Biochemist: A lone tryptophan sits on a helix of this target, an HNH nuclease domain-containing protein from Actinomycetes. The target sequence is: MAVFLAVGPGGRVKVPVAISERTLKIVWSEAGGKCSLCRVLVLTPGTEADDPSVFGELAHIVAKSPGGPRAGGLDPDKLDLHDNLMLLCNKHHKQVDDQPNHFTVEKLRRLKRALRS

The starting design is a 93-residue minibinder: SEERREFRDLMLGAFDSWSAAAKRAKARGILTFNLDEWLKILAQMLLVAFGDIDLDEEKFRKLGVTDEVLERLKELRAFFKRNRAKIEEEHAQ

How does it meet that tryptophan?

Structural biologist: Every structure and binding outcome here is a computed prediction, with no experimental measurement behind it. The tryptophan is target W28, and L39 and L46 of the binder's second helix lie against it. Binder L47 and F50 cover neighboring target loops. On the binder's first helix, R8 hydrogen bonds to the backbone of target L115 and R116, while D16 forms a salt bridge with target K25.

Biochemist: What happens in the first round, with R4S+M11Q in the binder?

Structural biologist: It ranks worse than the starting design, which remains the incumbent, our best so far. R4 only grazes target S117, while M11 rests against target S29 and G32. The variant cannot be placed reliably, so its new contacts are unknown, and neither mutation can be singled out.

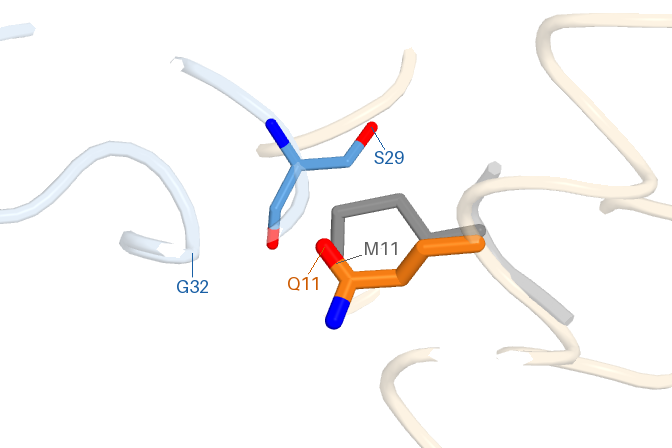
M11Q beside target S29 and G32, with the old side chain gray, the new one orange and target residues blue. Throughout, dashed lines are the polar contacts of just the one model drawn; the text goes by what most predictions agree on, which may be fewer bonds.

Biochemist: And R4M on its own?

Structural biologist: Predicted affinity decreases, and no dependable binding mode emerges. Methionine keeps a long side chain but removes the positive charge. The faint original contact with target S117 does little to explain the result.

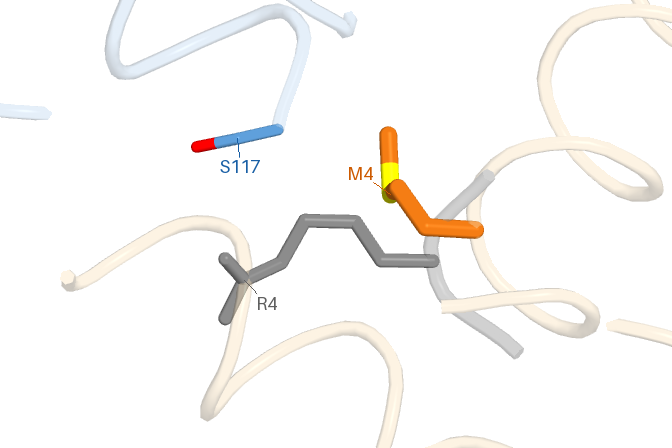
R4M near target S117.

Biochemist: What about K40S+H91N?

Structural biologist: The calculation disfavors it. Binder K40, in the second helix, skims target D51, and H91, in the binder's tail, skims target S117. With the smaller polar replacements, the binder's placement is uncertain, for no evident reason.

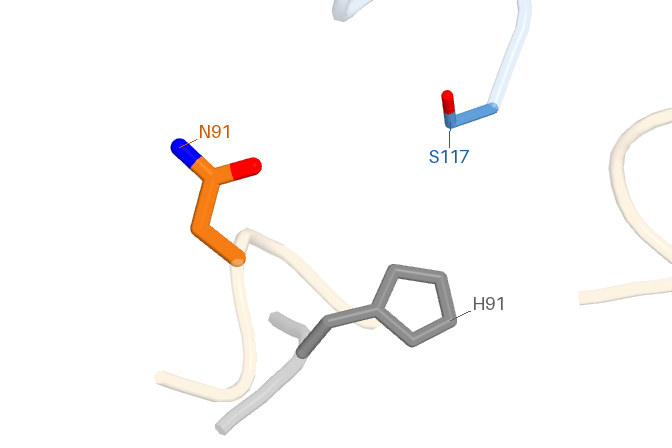
H91N near target S117, with the variant laid onto the earlier design's pose.

Biochemist: How does T66N+H91P fare?

Structural biologist: It comes out ahead in the prediction and becomes the incumbent. Binder loop position 66 has no persistent target contact before or after. At 91, a marginal contact with target S117 gives way to one with A114. Proline restricts the backbone and might steady the tail, but its contribution cannot be separated from that of T66N.

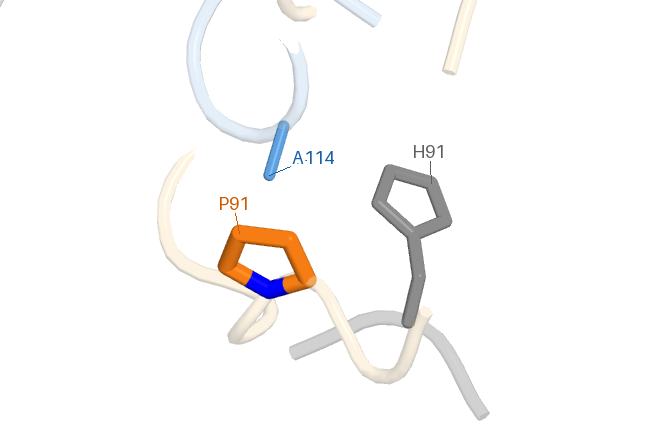
H91P near target A114, with the old binder laid onto the new pose.

Biochemist: With those carried forward, what does A43Q do?

Structural biologist: It ranks about level, so it is not kept. Alanine at this second-helix position touches target L43, and the longer glutamine also reaches target W28 and V54. Binder L42 picks up target K25, but other contacts disappear, including the hydrogen bond from binder S19 to target E21. Gains and losses may cancel.

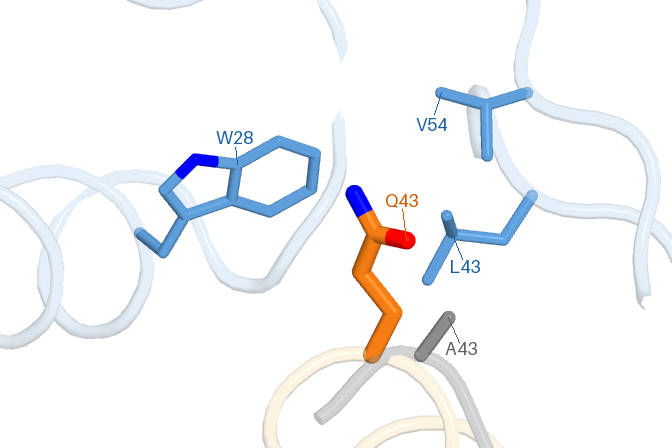
A43Q with target W28, L43 and V54.

Biochemist: What comes of R4K+E88K?

Structural biologist: It is predicted to diminish binding, and its pose is unresolved. In the incumbent, R4 hydrogen bonds to the backbone of target S117, and E88, in the fourth helix, forms a salt bridge with target K34. Lysine at 88 would bring like charges together, a plausible cost, though R4K may contribute too.

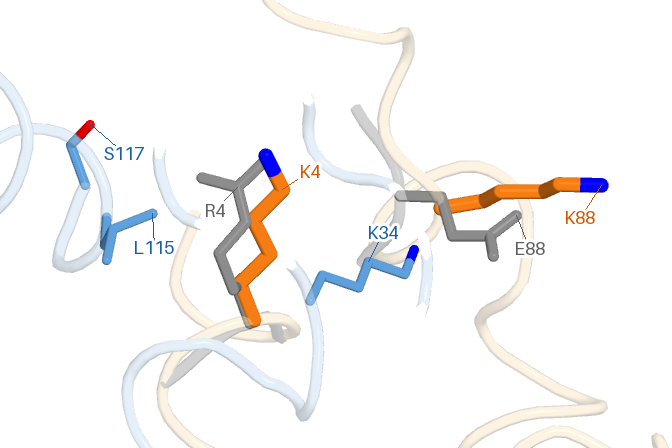
R4K+E88K with target K34, L115 and S117.

Biochemist: And F15I+L35K?

Structural biologist: It ranks far worse, with no trustworthy arrangement of the chains. Binder F15 lies across target K25 and S29, and binder L35 meets target L24. One mutation removes a broad aromatic face and the other puts a charge at a hydrophobic contact, so either could be responsible.

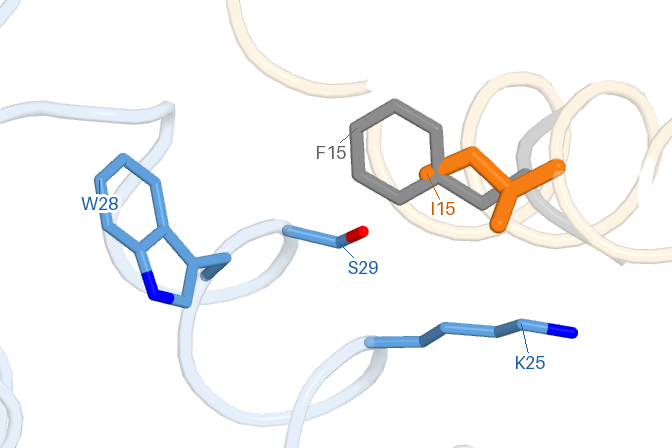
F15I with target K25, W28 and S29.

Biochemist: How about A43V+L46F, both in the second helix?

Structural biologist: That pair comes out behind in the prediction. Valine keeps target L43 and adds P52 and V54, while phenylalanine keeps target W28 and L43 and adds G32 and G33. Binder L42 gains contacts too. However, binder M11, F15 and W38 lose touch with target G32, S29 and K25, respectively. The added bulk may shift the binder at the expense of its fit elsewhere.

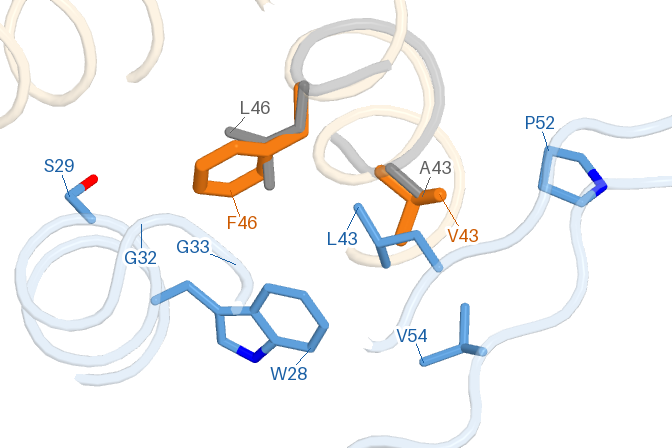
A43V+L46F with target W28, S29, G32, G33, L43, P52 and V54.

Biochemist: What does R8M do?

Structural biologist: Predicted affinity decreases sharply. The arginine nestles against target S29, E30 and R116 and hydrogen bonds to the backbone of L115 and R116. Methionine's side chain cannot donate those bonds, which probably explains why the variant finds no convincing position.

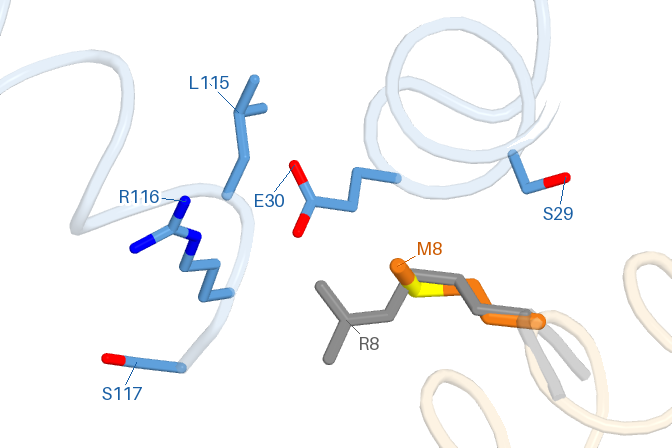
R8M with target S29, E30, L115, R116 and S117.

Biochemist: And A43L?

Structural biologist: It ranks worse. Alanine fits against target L43, whereas the leucine variant has no reliable pose. Size alone seems an unlikely cause, since glutamine is tolerated, but leucine's branched shape may be harder to accommodate.

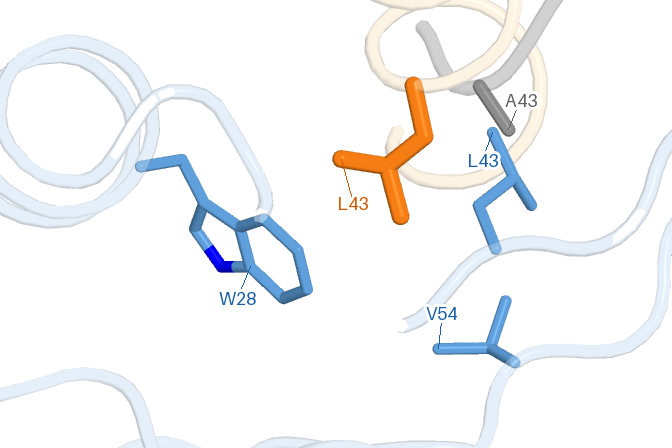
A43L with target W28, L43 and V54.

Biochemist: What happens in the round with F33Y+A43Q?

Structural biologist: It is favored by the calculation, and both mutations join the incumbent. Glutamine keeps alanine's contact with target L43 and adds W28, while binder L42 settles against target K25 and W28. Binder loop position 33 has no lasting target contact with either ring. Since A43Q alone ranks level, F33Y appears to matter, by itself or in combination, but the contacts do not show how.

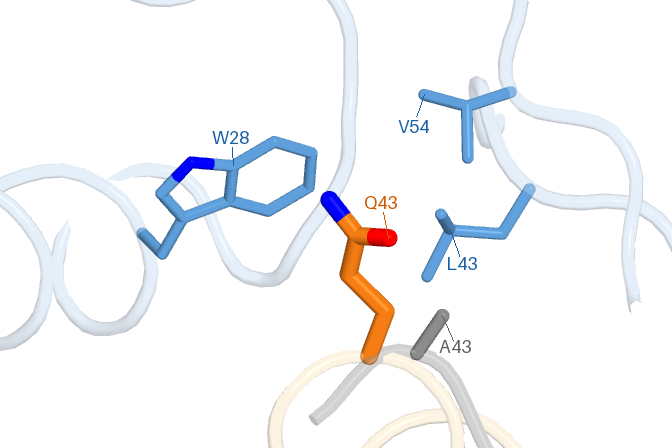
A43Q beside target W28, L43 and V54.

Biochemist: From that incumbent, how does S19R do?

Structural biologist: It is predicted to diminish binding greatly. The small serine on the binder's first helix hydrogen bonds to target E21. Arginine could in principle pair with that glutamate, yet no credible complex results. It may be too long for the space, or too close to the positive charge of target K25.

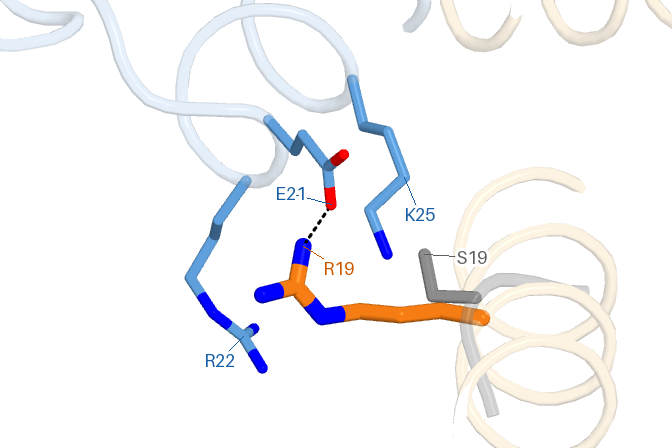
S19R with target E21, R22 and K25.

Biochemist: What about L35K+Q43E?

Structural biologist: It falls far behind in the prediction, leaving its placement in doubt. Binder L35 contacts target E21 and L24, and binder Q43 contacts target W28 and L43. Both mutations put charge beside hydrophobic groups, where shedding water is costly. L35K now features in two large setbacks, though it is isolated in neither.

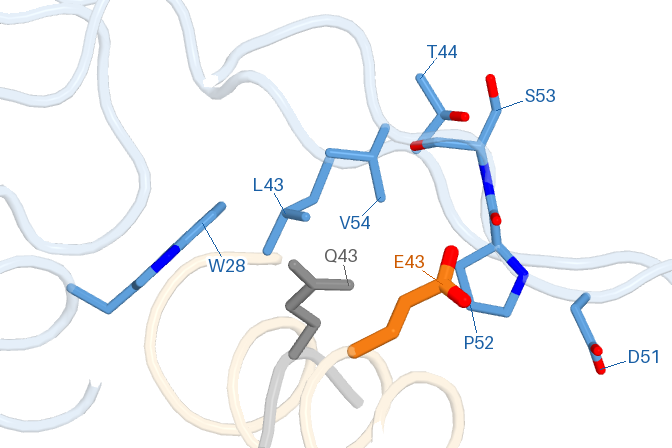
Q43E with target W28, L43, D51, V54 and nearby residues, the variant laid onto the earlier design's pose.

Biochemist: And P91I, in the tail?

Structural biologist: It is strongly disfavored by the calculation. In this incumbent, proline leans on target L115. Isoleucine retains that and adds target R39 and A114, while binder Q43 gains target V54. Those contacts do not explain the decline, but losing proline's backbone restraint might.

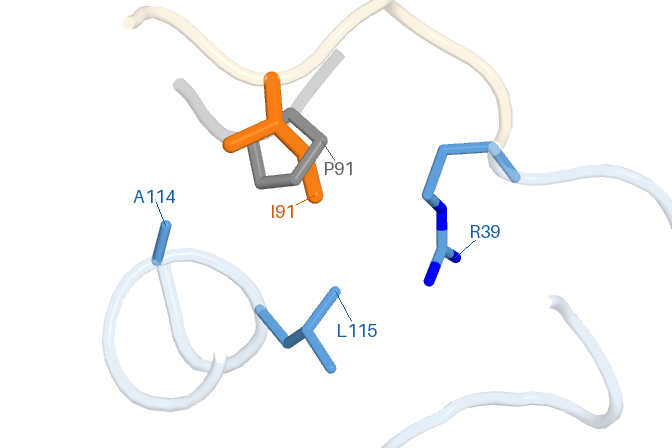
P91I with target R39, A114 and L115.

Biochemist: How does L46I fare?

Structural biologist: Predicted affinity increases greatly, and this becomes the incumbent. Like leucine, isoleucine touches target W28 and L43, but it also reaches G33, and binder F15 now meets target W28 as well. The mutation moves a branch closer to the backbone without changing size. I infer a closer fit between the tryptophan and the glycine loop. Phenylalanine also reaches target G33 in the disfavored A43V+L46F, so doing it without extra bulk may be what counts.

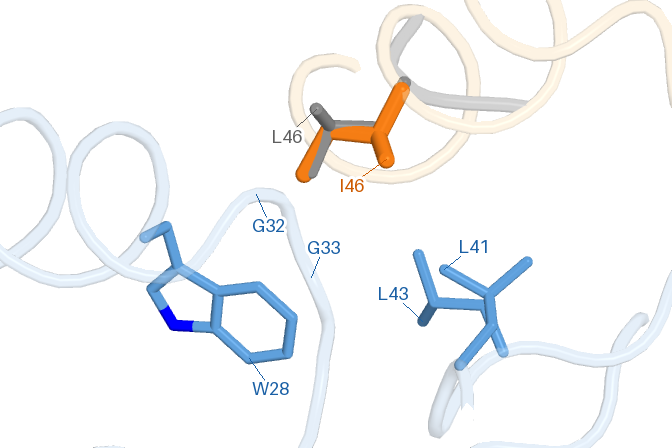
L46I with target W28, G32, G33, L41 and L43.

Biochemist: With I46 in the binder, what does R4M+R8S give?

Structural biologist: It ranks far worse. Position 4 trades glancing contacts with target L115 and S117 for equally faint ones with A31, G32 and R39. Serine at 8 hydrogen bonds to the backbone of target S29, but arginine's bonds to target L115 and R116 are gone. Binder F15 also loses target W28, and binder W38 loses target L24. Together with R8M, this suggests that position 8 needs both reach and hydrogen bond donors, although R4M is also disfavored alone.

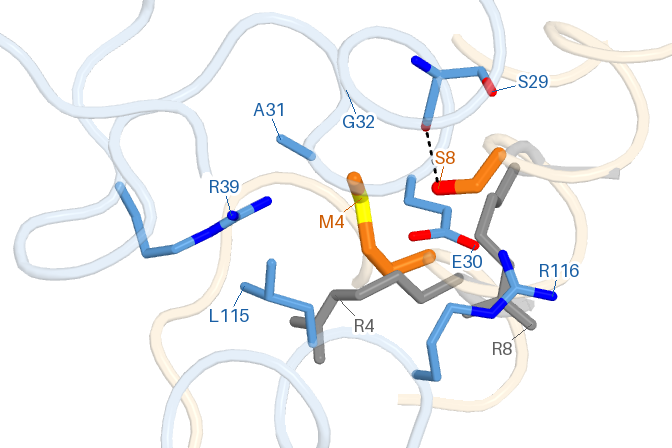
R4M+R8S with target S29, E30, A31, G32, R39, L115 and R116.

Biochemist: What about L35Q+D36K?

Structural biologist: Predicted affinity is essentially unchanged, and the incumbent stays. Leucine contacts target E21 and L24, whereas glutamine keeps L24 and hydrogen bonds to the backbone of target I19. Binder position 36 has no consistent target partner either way. A neutral polar residue thus seems acceptable at 35, perhaps because the new bond offsets lost packing.

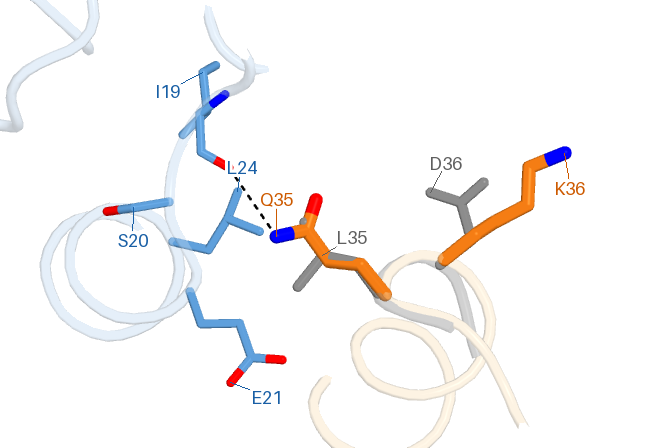
L35Q+D36K with target I19, S20, E21 and L24.

Biochemist: And M11F+L12I?

Structural biologist: The calculation disfavors it heavily and yields no well-defined pose. Binder M11 sits against target S29, and binder L12 against target K25. A rigid ring may crowd the target helix, or isoleucine's branch may disturb the neighboring fit, but this round cannot distinguish them.

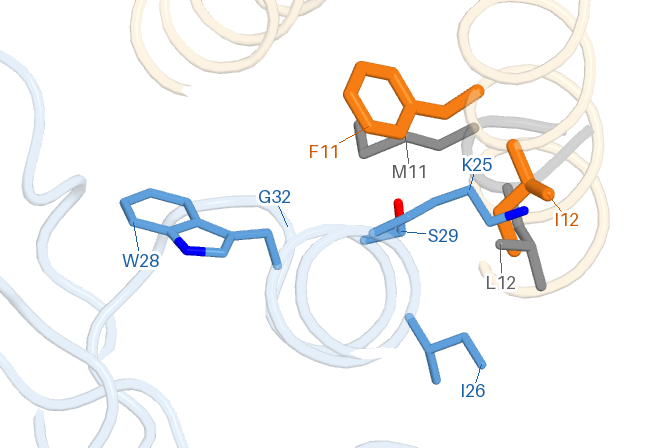
M11F+L12I with target K25, I26, W28, S29 and G32.

Biochemist: How does N34D+I87V do?

Structural biologist: It ranks about the same and is not adopted. Binder position 34 lies in a loop and 87 in the fourth helix. Neither engages the target consistently before or after, which may be why an added charge and a smaller side chain make little difference.

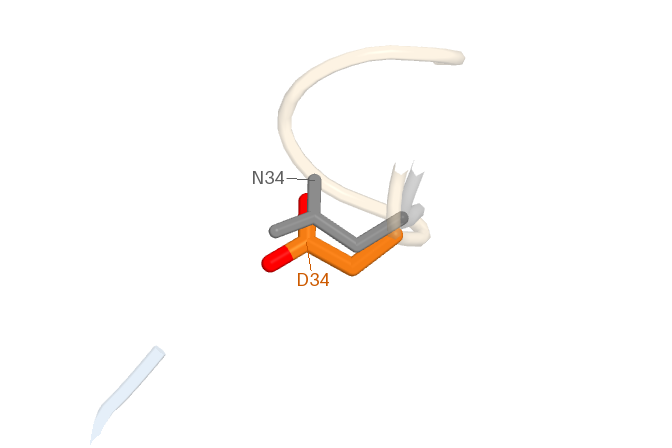
N34D, with no target residue close enough to be drawn.

Biochemist: Which design is best overall?

Structural biologist: The one carrying F33Y+A43Q+L46I+T66N+H91P. It ranks far better than the start, and its interface is predicted with confidence. Its sequence is: SEERREFRDLMLGAFDSWSAAAKRAKARGILTYNLDEWLKILQQMILVAFGDIDLDEEKFRKLGVNDEVLERLKELRAFFKRNRAKIEEEPAQ

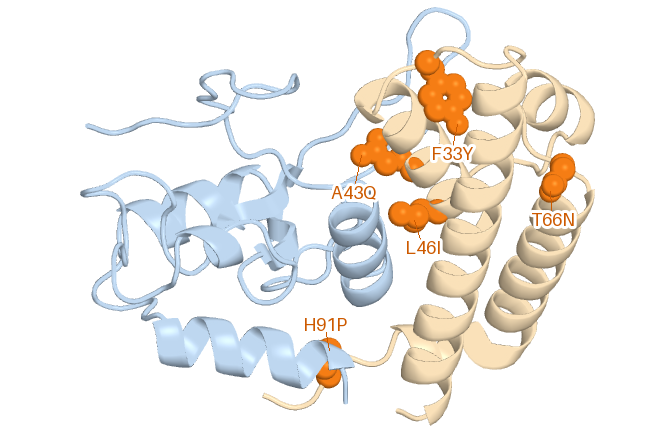
The whole final complex, with the target pale blue, the binder pale orange and side chains that differ from the start as orange spheres.

Biochemist: So what does this target want from a binder?

Structural biologist: The predictions favor closely fitted, uncharged side chains around target W28, supplied by binder F15, L39, Q43 and I46, with isoleucine at 46 the clearest single gain. Binder L47, F50 and I53 extend the hydrophobic surface over the target's loops, while binder M11, L12, L35 and W38 line its helix.

Among polar contacts, they favor arginine at binder position 8, reaching the target's C-terminal backbone, and a small serine at 19, which in the final design hydrogen bonds to target K25. That design also keeps salt bridges from binder D16 and E88 to target K25 and K34, respectively. At the edge, the predictions prefer binder R4 and P91.

They argue against removing the donors at binder position 8, or placing arginine at 19, leucine at 43 or isoleucine at 91. Paired mutations also cast doubt on charge at 35 or 43 and charge reversal at 88. Extra contacts alone do not reliably raise predicted affinity here, so favor side chains that fit around the tryptophan while preserving the rest of the interface.